# Fitting a minibinder to a GCN5-related N-acetyltransferase

We start with a helical minibinder of 67 residues, which rests its third helix and the following loop against a GCN5-related N-acetyltransferase from Paenibacillus.

The target: MKKIEDAFEPFPELETDRTRLRRIRWDDLEDMYDYCSVPEVSKYTVWDVHQSRDDTRRFIEFIMQRYDQQKVGPWGIEDKQSGALIGTCSFIQWDNRSQKAELGYVLSNRYWNRGYMTEAIGRVIEFGFNRLQLVRIEAKCHPDNAGSFRVMEKTGMKQEGRLRSYLKVKDRFEDILIYSILNPSLVQN

The starting binder: MTKEEVKKLIIDALFSGDYEDVKKTARKLGLTDFQEQRFIDYISYYQMKPWSPEKKANIIYNIFFSN

The predicted pose of the binder on its target:
Amino acid sequence: MKKIEDAFEPFPELETDRTRLRRIRWDDLEDMYDYCSVPEVSKYTVWDVHQSRDDTRRFIEFIMQRYDQQKVGPWGIEDKQSGALIGTCSFIQWDNRSQKAELGYVLSNRYWNRGYMTEAIGRVIEFGFNRLQLVRIEAKCHPDNAGSFRVMEKTGMKQEGRLRSYLKVKDRFEDILIYSILNPSLVQN
Amino acid sequence: MTKEEVKKLIIDALFSGDYEDVKKTARKLGLTDFQEQRFIDYISYYQMKPWSPEKKANIIYNIFFSN
């Protein structure tokens, strides 16, 4: 497989025991607004909670355009039992030359601490290594976001560093943790 | 380039997930090699934030081109 984008046509739906990883749809708007409007979900990000469904609609518009033009876009995480959209996971940036990608993800606060994100991310890492032949997958989070870096650790990622005053966010310079996992089939020890 | 032209290029970069596209944008904007890596990291950070592309571009514009 020559380019990461090629594996996204058709969009690669994935499954785990409790979730479907699928394209985001317009009828996900209410479920997405439900968690994007909760301050705890955005606590360790620099963005304001969604103040109205219009904010959520604009975000979904961005996602739909990305599916159309770039092929690579986020998975919506659907809970099989309820049928609800409970979060997203995405390769938010990738480098075909280096065969690496960066993961980003968010989960509804209603589903925290129940293993849902670990389950979904584990499947996406497997896809990235086996289908996309990625050598390296990265993820970043705020040092205080233990929920996020625990997911990284449970899926086998290792911390590579704490980048001090790495990004300026709302007039503050924030530290960022960087984690990675290497494809055991492709990496020389 | 005008402010609006710069913001349009930032929006295009936000839309792309490909490192090479984002690097080309940084060079077109006249960023130094050092600023280029910072630009790439900001694009990655804001890309999937649940905001409009215009809001994201305004933030990034202010980081590199305000003052």
């Amino acid at each position: 497989m020559k380019k990461i984008e090629d594996a996204f046509e058709p969009f690669p739906e994935l499954e785990t025991d409790r979730t479907r990883l699928r394209r985001i749809r317009w009828d996900d708007l209410e479920d997405m607004y439900d968690y994007c409007s909760v301050p705890e979900v955005s606590k360790y990000t620099v963005w304001d909670v969604h103040q109205s469904r219009d904010d959520t609609r604009r975000f979904i518009e961005f996602i739909m355009q990305r599916y159309d033009q770039q092929k690579v876009g986020p998975w919506g995480i659907e809970d099989k039992q309820s049928g609800a959209l409970i979060g997203t996971c995405s390769f938010i940036q990738w480098d075909n030359r280096s065969q690496k990608a960066e993961l980003g993800y968010v989960l509804s606060n209603r589903y925290w601490n129940r293993g849902y994100m670990t389950e979904a991310i584990g499947r996406v890492i497997e896809f990235g290594f086996n289908r996309l032949q990625l050598v390296r997958i990265e993820a970043k989070c705020h040092p205080d976001n233990a929920g996020s870096f625990r997911v990284m650790e449970k899926t086998g990622m290792k911390q590579e560093g704490r980048l001090r005053s790495y990004l300026k966010v709302k007039d503050r310079f924030e530290d960022i943790l960087i984690y990675s996992i290497l494809n055991p089939s492709l990496v020389q020890n | 380039m005008t402010k609006e032209e710069v913001k349009k290029l930032i929006i295009d970069a936000l839309f792309s997930g490909d490192y090479e596209d984002v690097k080309k944008t940084a060079r077109k904007l006249g960023l130094t090699d050092f600023q280029e890596q910072r630009f790439i990291d900001y694009i990655s950070y804001y890309q999937m934030k649940p905001w409009s592309p215009e809001k994201k571009a305004n933030i990034i514009y202010n980081i590199f081109f305000s003052n």

The binder's third helix lies against target strand residues, including Tyr166 and Leu167. Its following loop reaches the target's Trp47 and Phe59, its first and fourth helices meet at the target's Phe62, and a short stretch of its backbone pairs with the target's Trp94.

All the structures and outcomes here come from computation rather than measurement. Each step begins from the best design so far and is judged against it.

## 1. Y42N

In the third helix, the binder's Tyr42 rests on the target's Leu167 and Lys168 and hydrogen-bonds to the Lys168 backbone. Here Y42N lowers predicted binding, so we keep tyrosine. Asparagine only grazes Leu167, and is probably too short to supply either the packing or the bond.

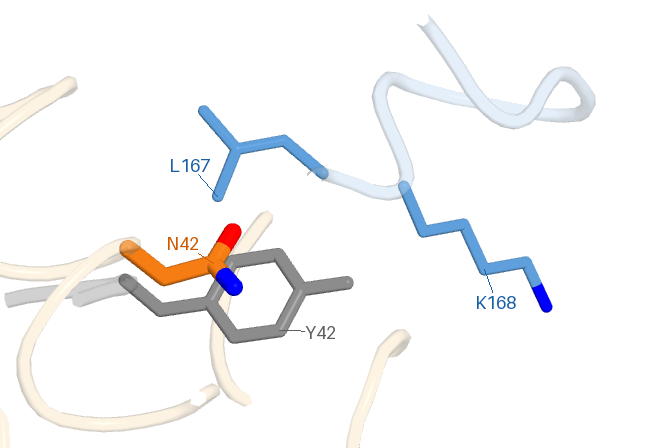
Y42N beside the target's Leu167 and Lys168, with the old side chain gray, the new one orange and target residues blue. Here and below, any dashes link polar atoms that lie close in one sampled model; a bond that most other predictions lack is treated as absent in the text.

## 2. F15A

In the first helix, the binder's Phe15 lies against the target's Phe62, Gln65 and Arg66. F15A is predicted to disfavor binding, and we set it aside. Alanine scarcely reaches those residues, which suggests that a methyl group covers too little of this patch.

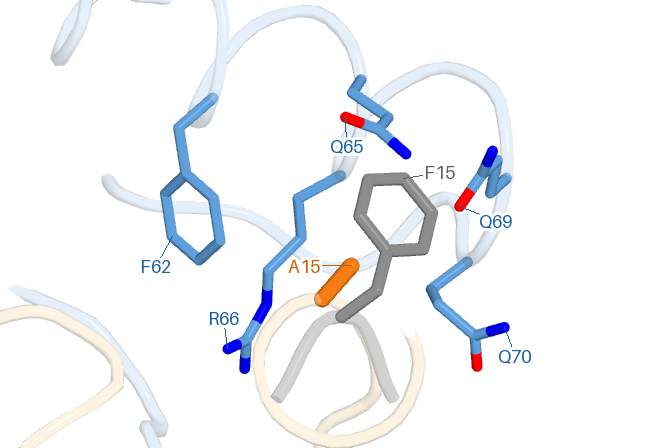
F15A beside the target's Phe62, Gln65 and Arg66.

## 3. S16D

Next door, the binder's Ser16 just brushes the target's Arg66 and Gln70. The S16D substitution leaves predicted affinity about the same, so serine stays. Aspartate brings a negative charge near the target's Glu5, but the binder's Asp18 gains a hydrogen bond to the target's Asn96. These and other shifts may cancel.

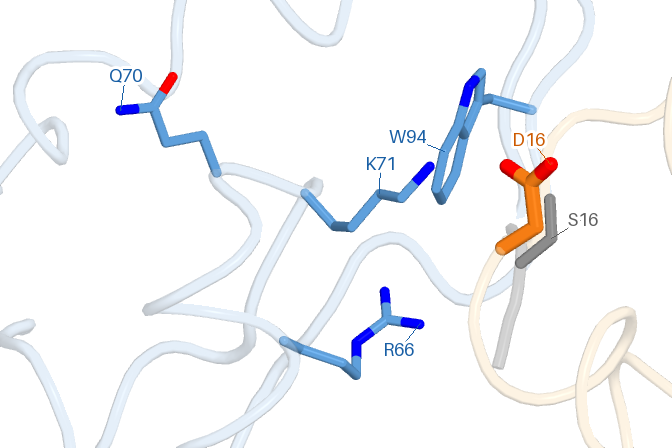
S16D beside the target's Arg66, Gln70, Lys71 and Trp94.

## 4. D41L and K49M

Now take two substitutions together. The binder's Asp41, in the third helix, forms a salt bridge with the target's Lys140 and both touches and hydrogen-bonds to Tyr166. Its loop residue Lys49 leans on the target's Trp47. The D41L and K49M variant is a worse predicted binder, and we keep neither.

Leu41 touches Tyr166 and Leu167 but cannot make the polar links, while Met49 still meets Trp47. The binder's Ser44 also loses its hydrogen bond to the target's Glu102. Those polar losses may matter, but we cannot blame either substitution alone.

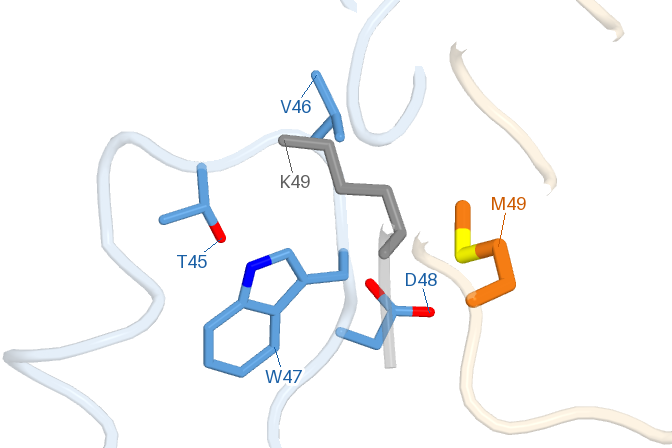
K49M beside the target's Thr45, Val46, Trp47 and Asp48.

## 5. F15L

Back to the binder's Phe15, on the target's Phe62, Gln65 and Arg66. Here F15L raises predicted binding, and we carry it forward. Leucine keeps all of those partners. Its branched, nonpolar side chain may fit this helical surface better than a flat ring, while supplying bulk that alanine lacks.

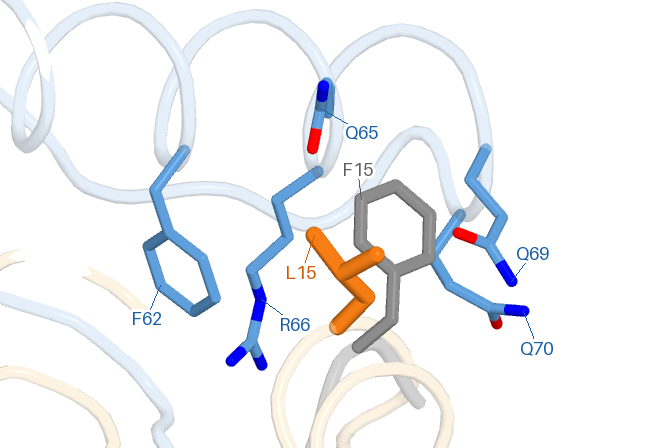
F15L beside the target's Phe62, Gln65 and Arg66.

## 6. K49Q

In the best design so far, the binder's Lys49 rests against the target's Thr45. K49Q is computed to disfavor binding, so lysine remains. Glutamine touches Trp47 and hydrogen-bonds to the backbone of Val46 and Asp48, but the binder's Met48 loses contact with the target's Ile63 and Pro74. The new bonds may come at the expense of neighboring hydrophobic packing.

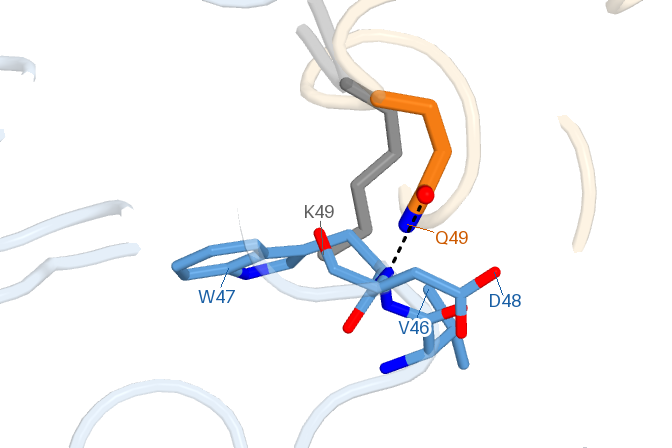
K49Q beside the target's Val46, Trp47 and Asp48, with the old binder laid onto the new pose.

## 7. Y42W

Consider again the binder's Tyr42, with its ring against the target's Leu167 and Lys168 and its bond to the Lys168 backbone. The Y42W substitution severely compromises predicted affinity, and we leave it behind. The binder can no longer be placed reliably, so we have no new contacts to read. Tryptophan is larger and lacks the hydroxyl; taken with asparagine, it suggests a site suited to tyrosine's particular shape and reach.

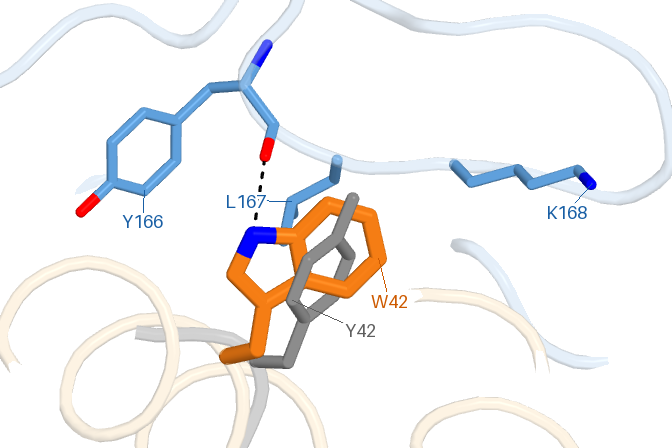
Y42W beside the target's Tyr166, Leu167 and Lys168.

## 8. G17H

In the loop after the first helix, the binder's Gly17 makes a backbone-to-backbone hydrogen bond with the target's Trp94. The G17H variant is predicted to be a far worse binder, so glycine stays. No trustworthy arrangement of the complex emerges. Perhaps the turn needs glycine's backbone freedom, or has no room for a ring.

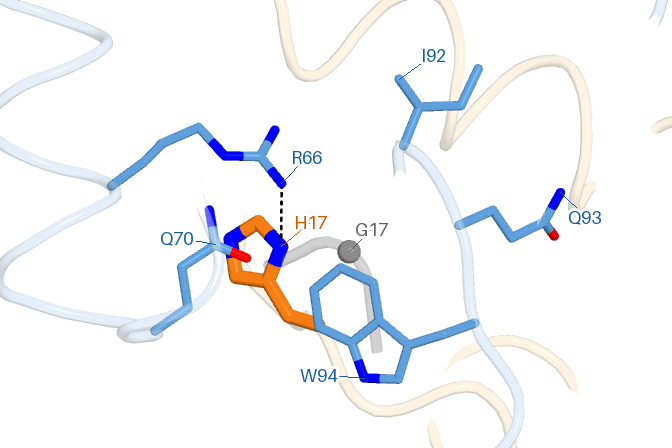
G17H beside the target's Ile92, Gln93 and Trp94.

## 9. D18L

One residue along, the binder's Asp18 touches the target's Trp94 and sits near the similarly charged Glu5. Here D18L lowers predicted binding, and we retain aspartate. Leucine removes the charge repulsion and still touches Trp94, so the contacts do not explain the loss. This loop may prefer a small polar residue.

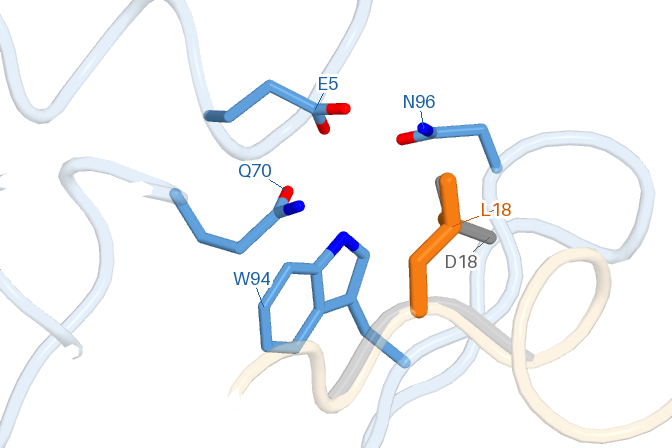
D18L beside the target's Glu5, Trp94 and Asn96.

## 10. P53A

At the start of the fourth helix, the binder's Pro53 sits against the target's Phe62. P53A is predicted to favor binding, and it joins F15L. Alanine keeps the Phe62 contact, and the backbone of the binder's Leu15 gains a hydrogen bond to the target's Arg66. Removing the rigid proline ring may let both helices settle more comfortably.

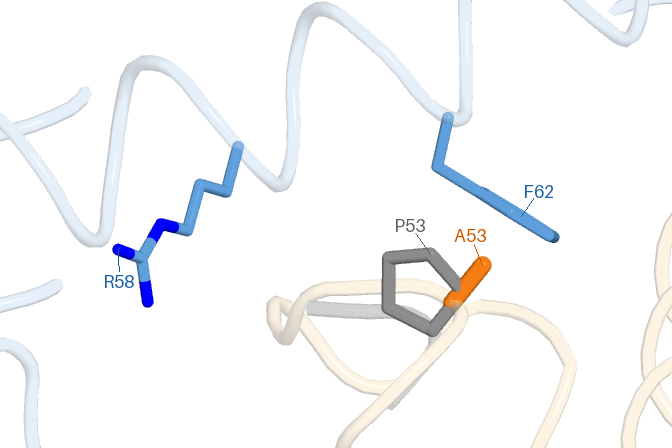
P53A beside the target's Arg58 and Phe62.

## 11. D18N

We return to the binder's Asp18, beside the target's Trp94 and Glu5. The D18N substitution leaves expected affinity essentially unchanged, so it is not adopted. Asparagine holds on to Trp94 and replaces the repulsion with a hydrogen bond to Glu5. Set beside leucine, this suggests that polarity matters more here than charge.

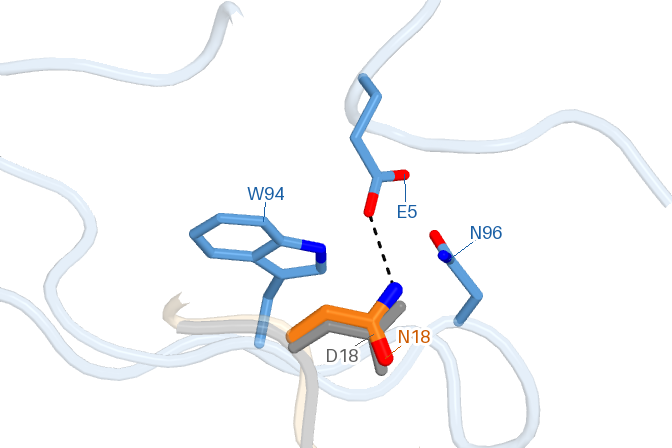
D18N beside the target's Glu5, Trp94 and Asn96.

## 12. I40V

In the third helix, the binder's Ile40 hydrogen-bonds through its backbone to the target's Gln93. I40V has a roughly neutral influence on predicted binding, and isoleucine stays. Valine only skims Gln93, so that bond apparently contributes little.

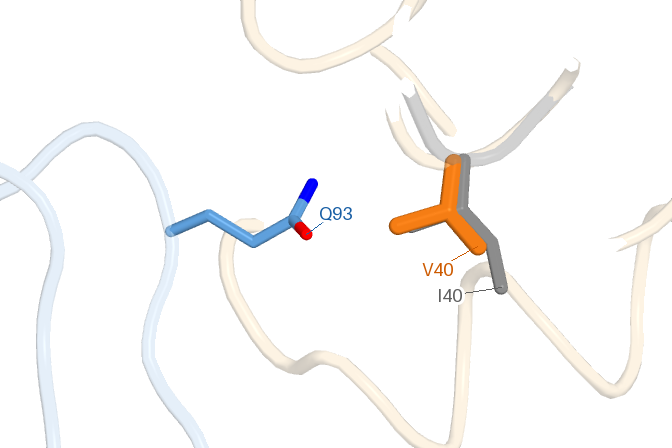
I40V beside the target's Gln93.

## 13. D41Q and W51M

The binder's Asp41 now touches and hydrogen-bonds to the target's Tyr166. Its loop residue Trp51 lies on the target's Trp47 and bonds to the Asp48 backbone. The D41Q and W51M variant is a better predicted binder, and both substitutions go forward.

Gln41 and Met51 keep the packing but give up those hydrogen bonds, while the binder's Tyr46 regains contact with the target's Val46. More flexible side chains may ease the fit, although we cannot divide the credit between them.

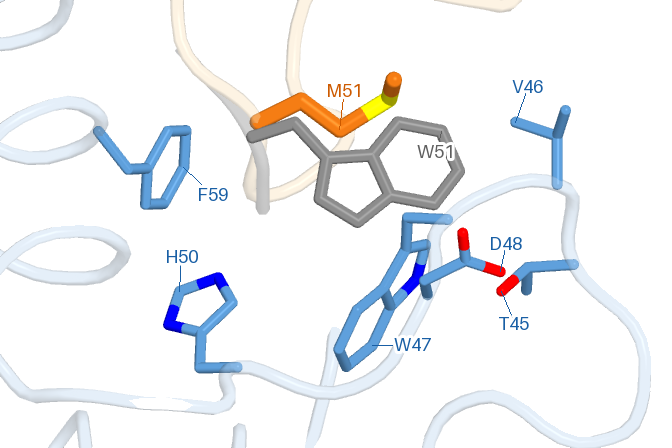
W51M beside the target's Val46, Trp47 and Asp48.

## 14. L15Q

The binder's Leu15 covers the target's Phe62, Gln65 and Arg66, with a backbone hydrogen bond to Arg66. Here L15Q lowers predicted binding, so we keep leucine. Glutamine preserves those contacts and even adds hydrogen bonds to Gln65 and the Phe62 backbone. They may not repay the cost of taking an amide out of water.

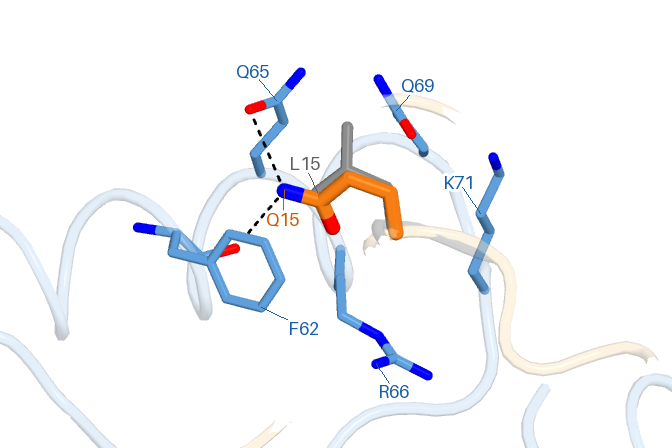
L15Q beside the target's Phe62, Gln65 and Arg66.

## 15. Q41R

The binder's Gln41 rests on the target's Tyr166. The Q41R substitution preserves predicted affinity without improving it, so glutamine remains. Arginine keeps the packing and bonds to the Tyr166 backbone, but the binder's Arg38 loses its own bond there. It looks like an even trade.

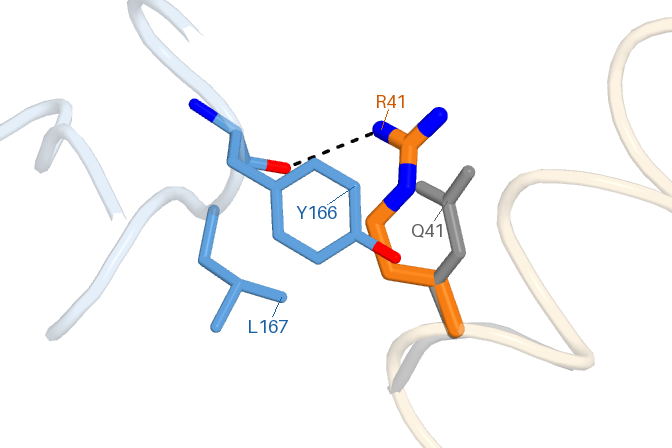
Q41R beside the target's Tyr166 and Leu167.

## 16. Y45A

In the third helix, the binder's Tyr45 spans the target's Val46, Leu167 and Val169. The Y45A variant is predicted to bind about as well as the best design so far, and tyrosine stays. Alanine retains only Leu167, and contacts elsewhere slip too. The contacts do not explain this tolerance, but the ring seems less important than it looks.

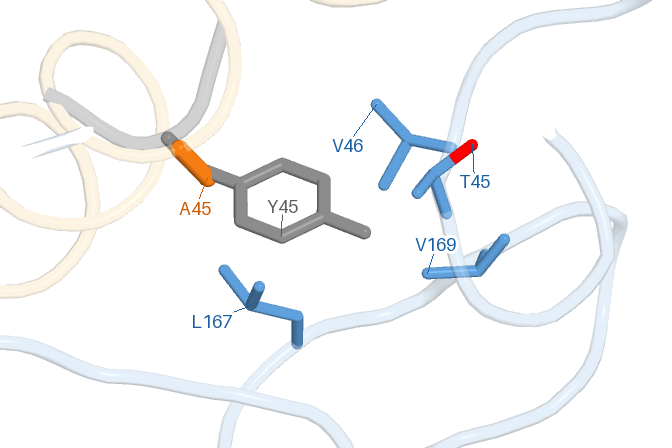
Y45A beside the target's Val46, Leu167 and Val169.

## What this target wants

The best design overall carries F15L, D41Q, W51M and P53A. It is predicted to bind far better than the start, and its interface is modelled with confidence.

Its sequence: MTKEEVKKLIIDALLSGDYEDVKKTARKLGLTDFQEQRFIQYISYYQMKPMSAEKKANIIYNIFFSN

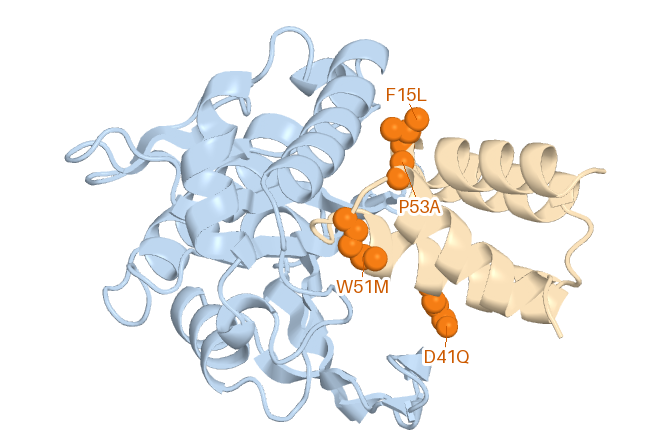
The whole final complex, with the target pale blue, the binder pale orange and the side chains that differ from the start as orange spheres.

So what should we take away? The predictions favor a medium-sized nonpolar side chain at binder position 15 and alanine over proline at 53, both against the target's Phe62. Beside the target's Trp94, they favor glycine at binder position 17 and a small polar residue at 18. At 42 they favor tyrosine, which reaches the target's Leu167 and the Lys168 backbone.

Glutamine at binder position 41 and methionine at 51 are favored as a pair, with arginine also tolerated at 41, and lysine is preferred to glutamine at 49. The binder's Gln47, Met48 and Pro50 contact the target extensively, though no step tests them. Positions 16, 40 and 45 each tolerate the one substitution tried.

The predictions argue against tiny or polar residues at binder position 15, bulk at 17, leucine at 18, and either a shorter or a larger replacement at 42. They also caution against adding hydrogen bonds where the price may be a buried polar group or lost packing next door.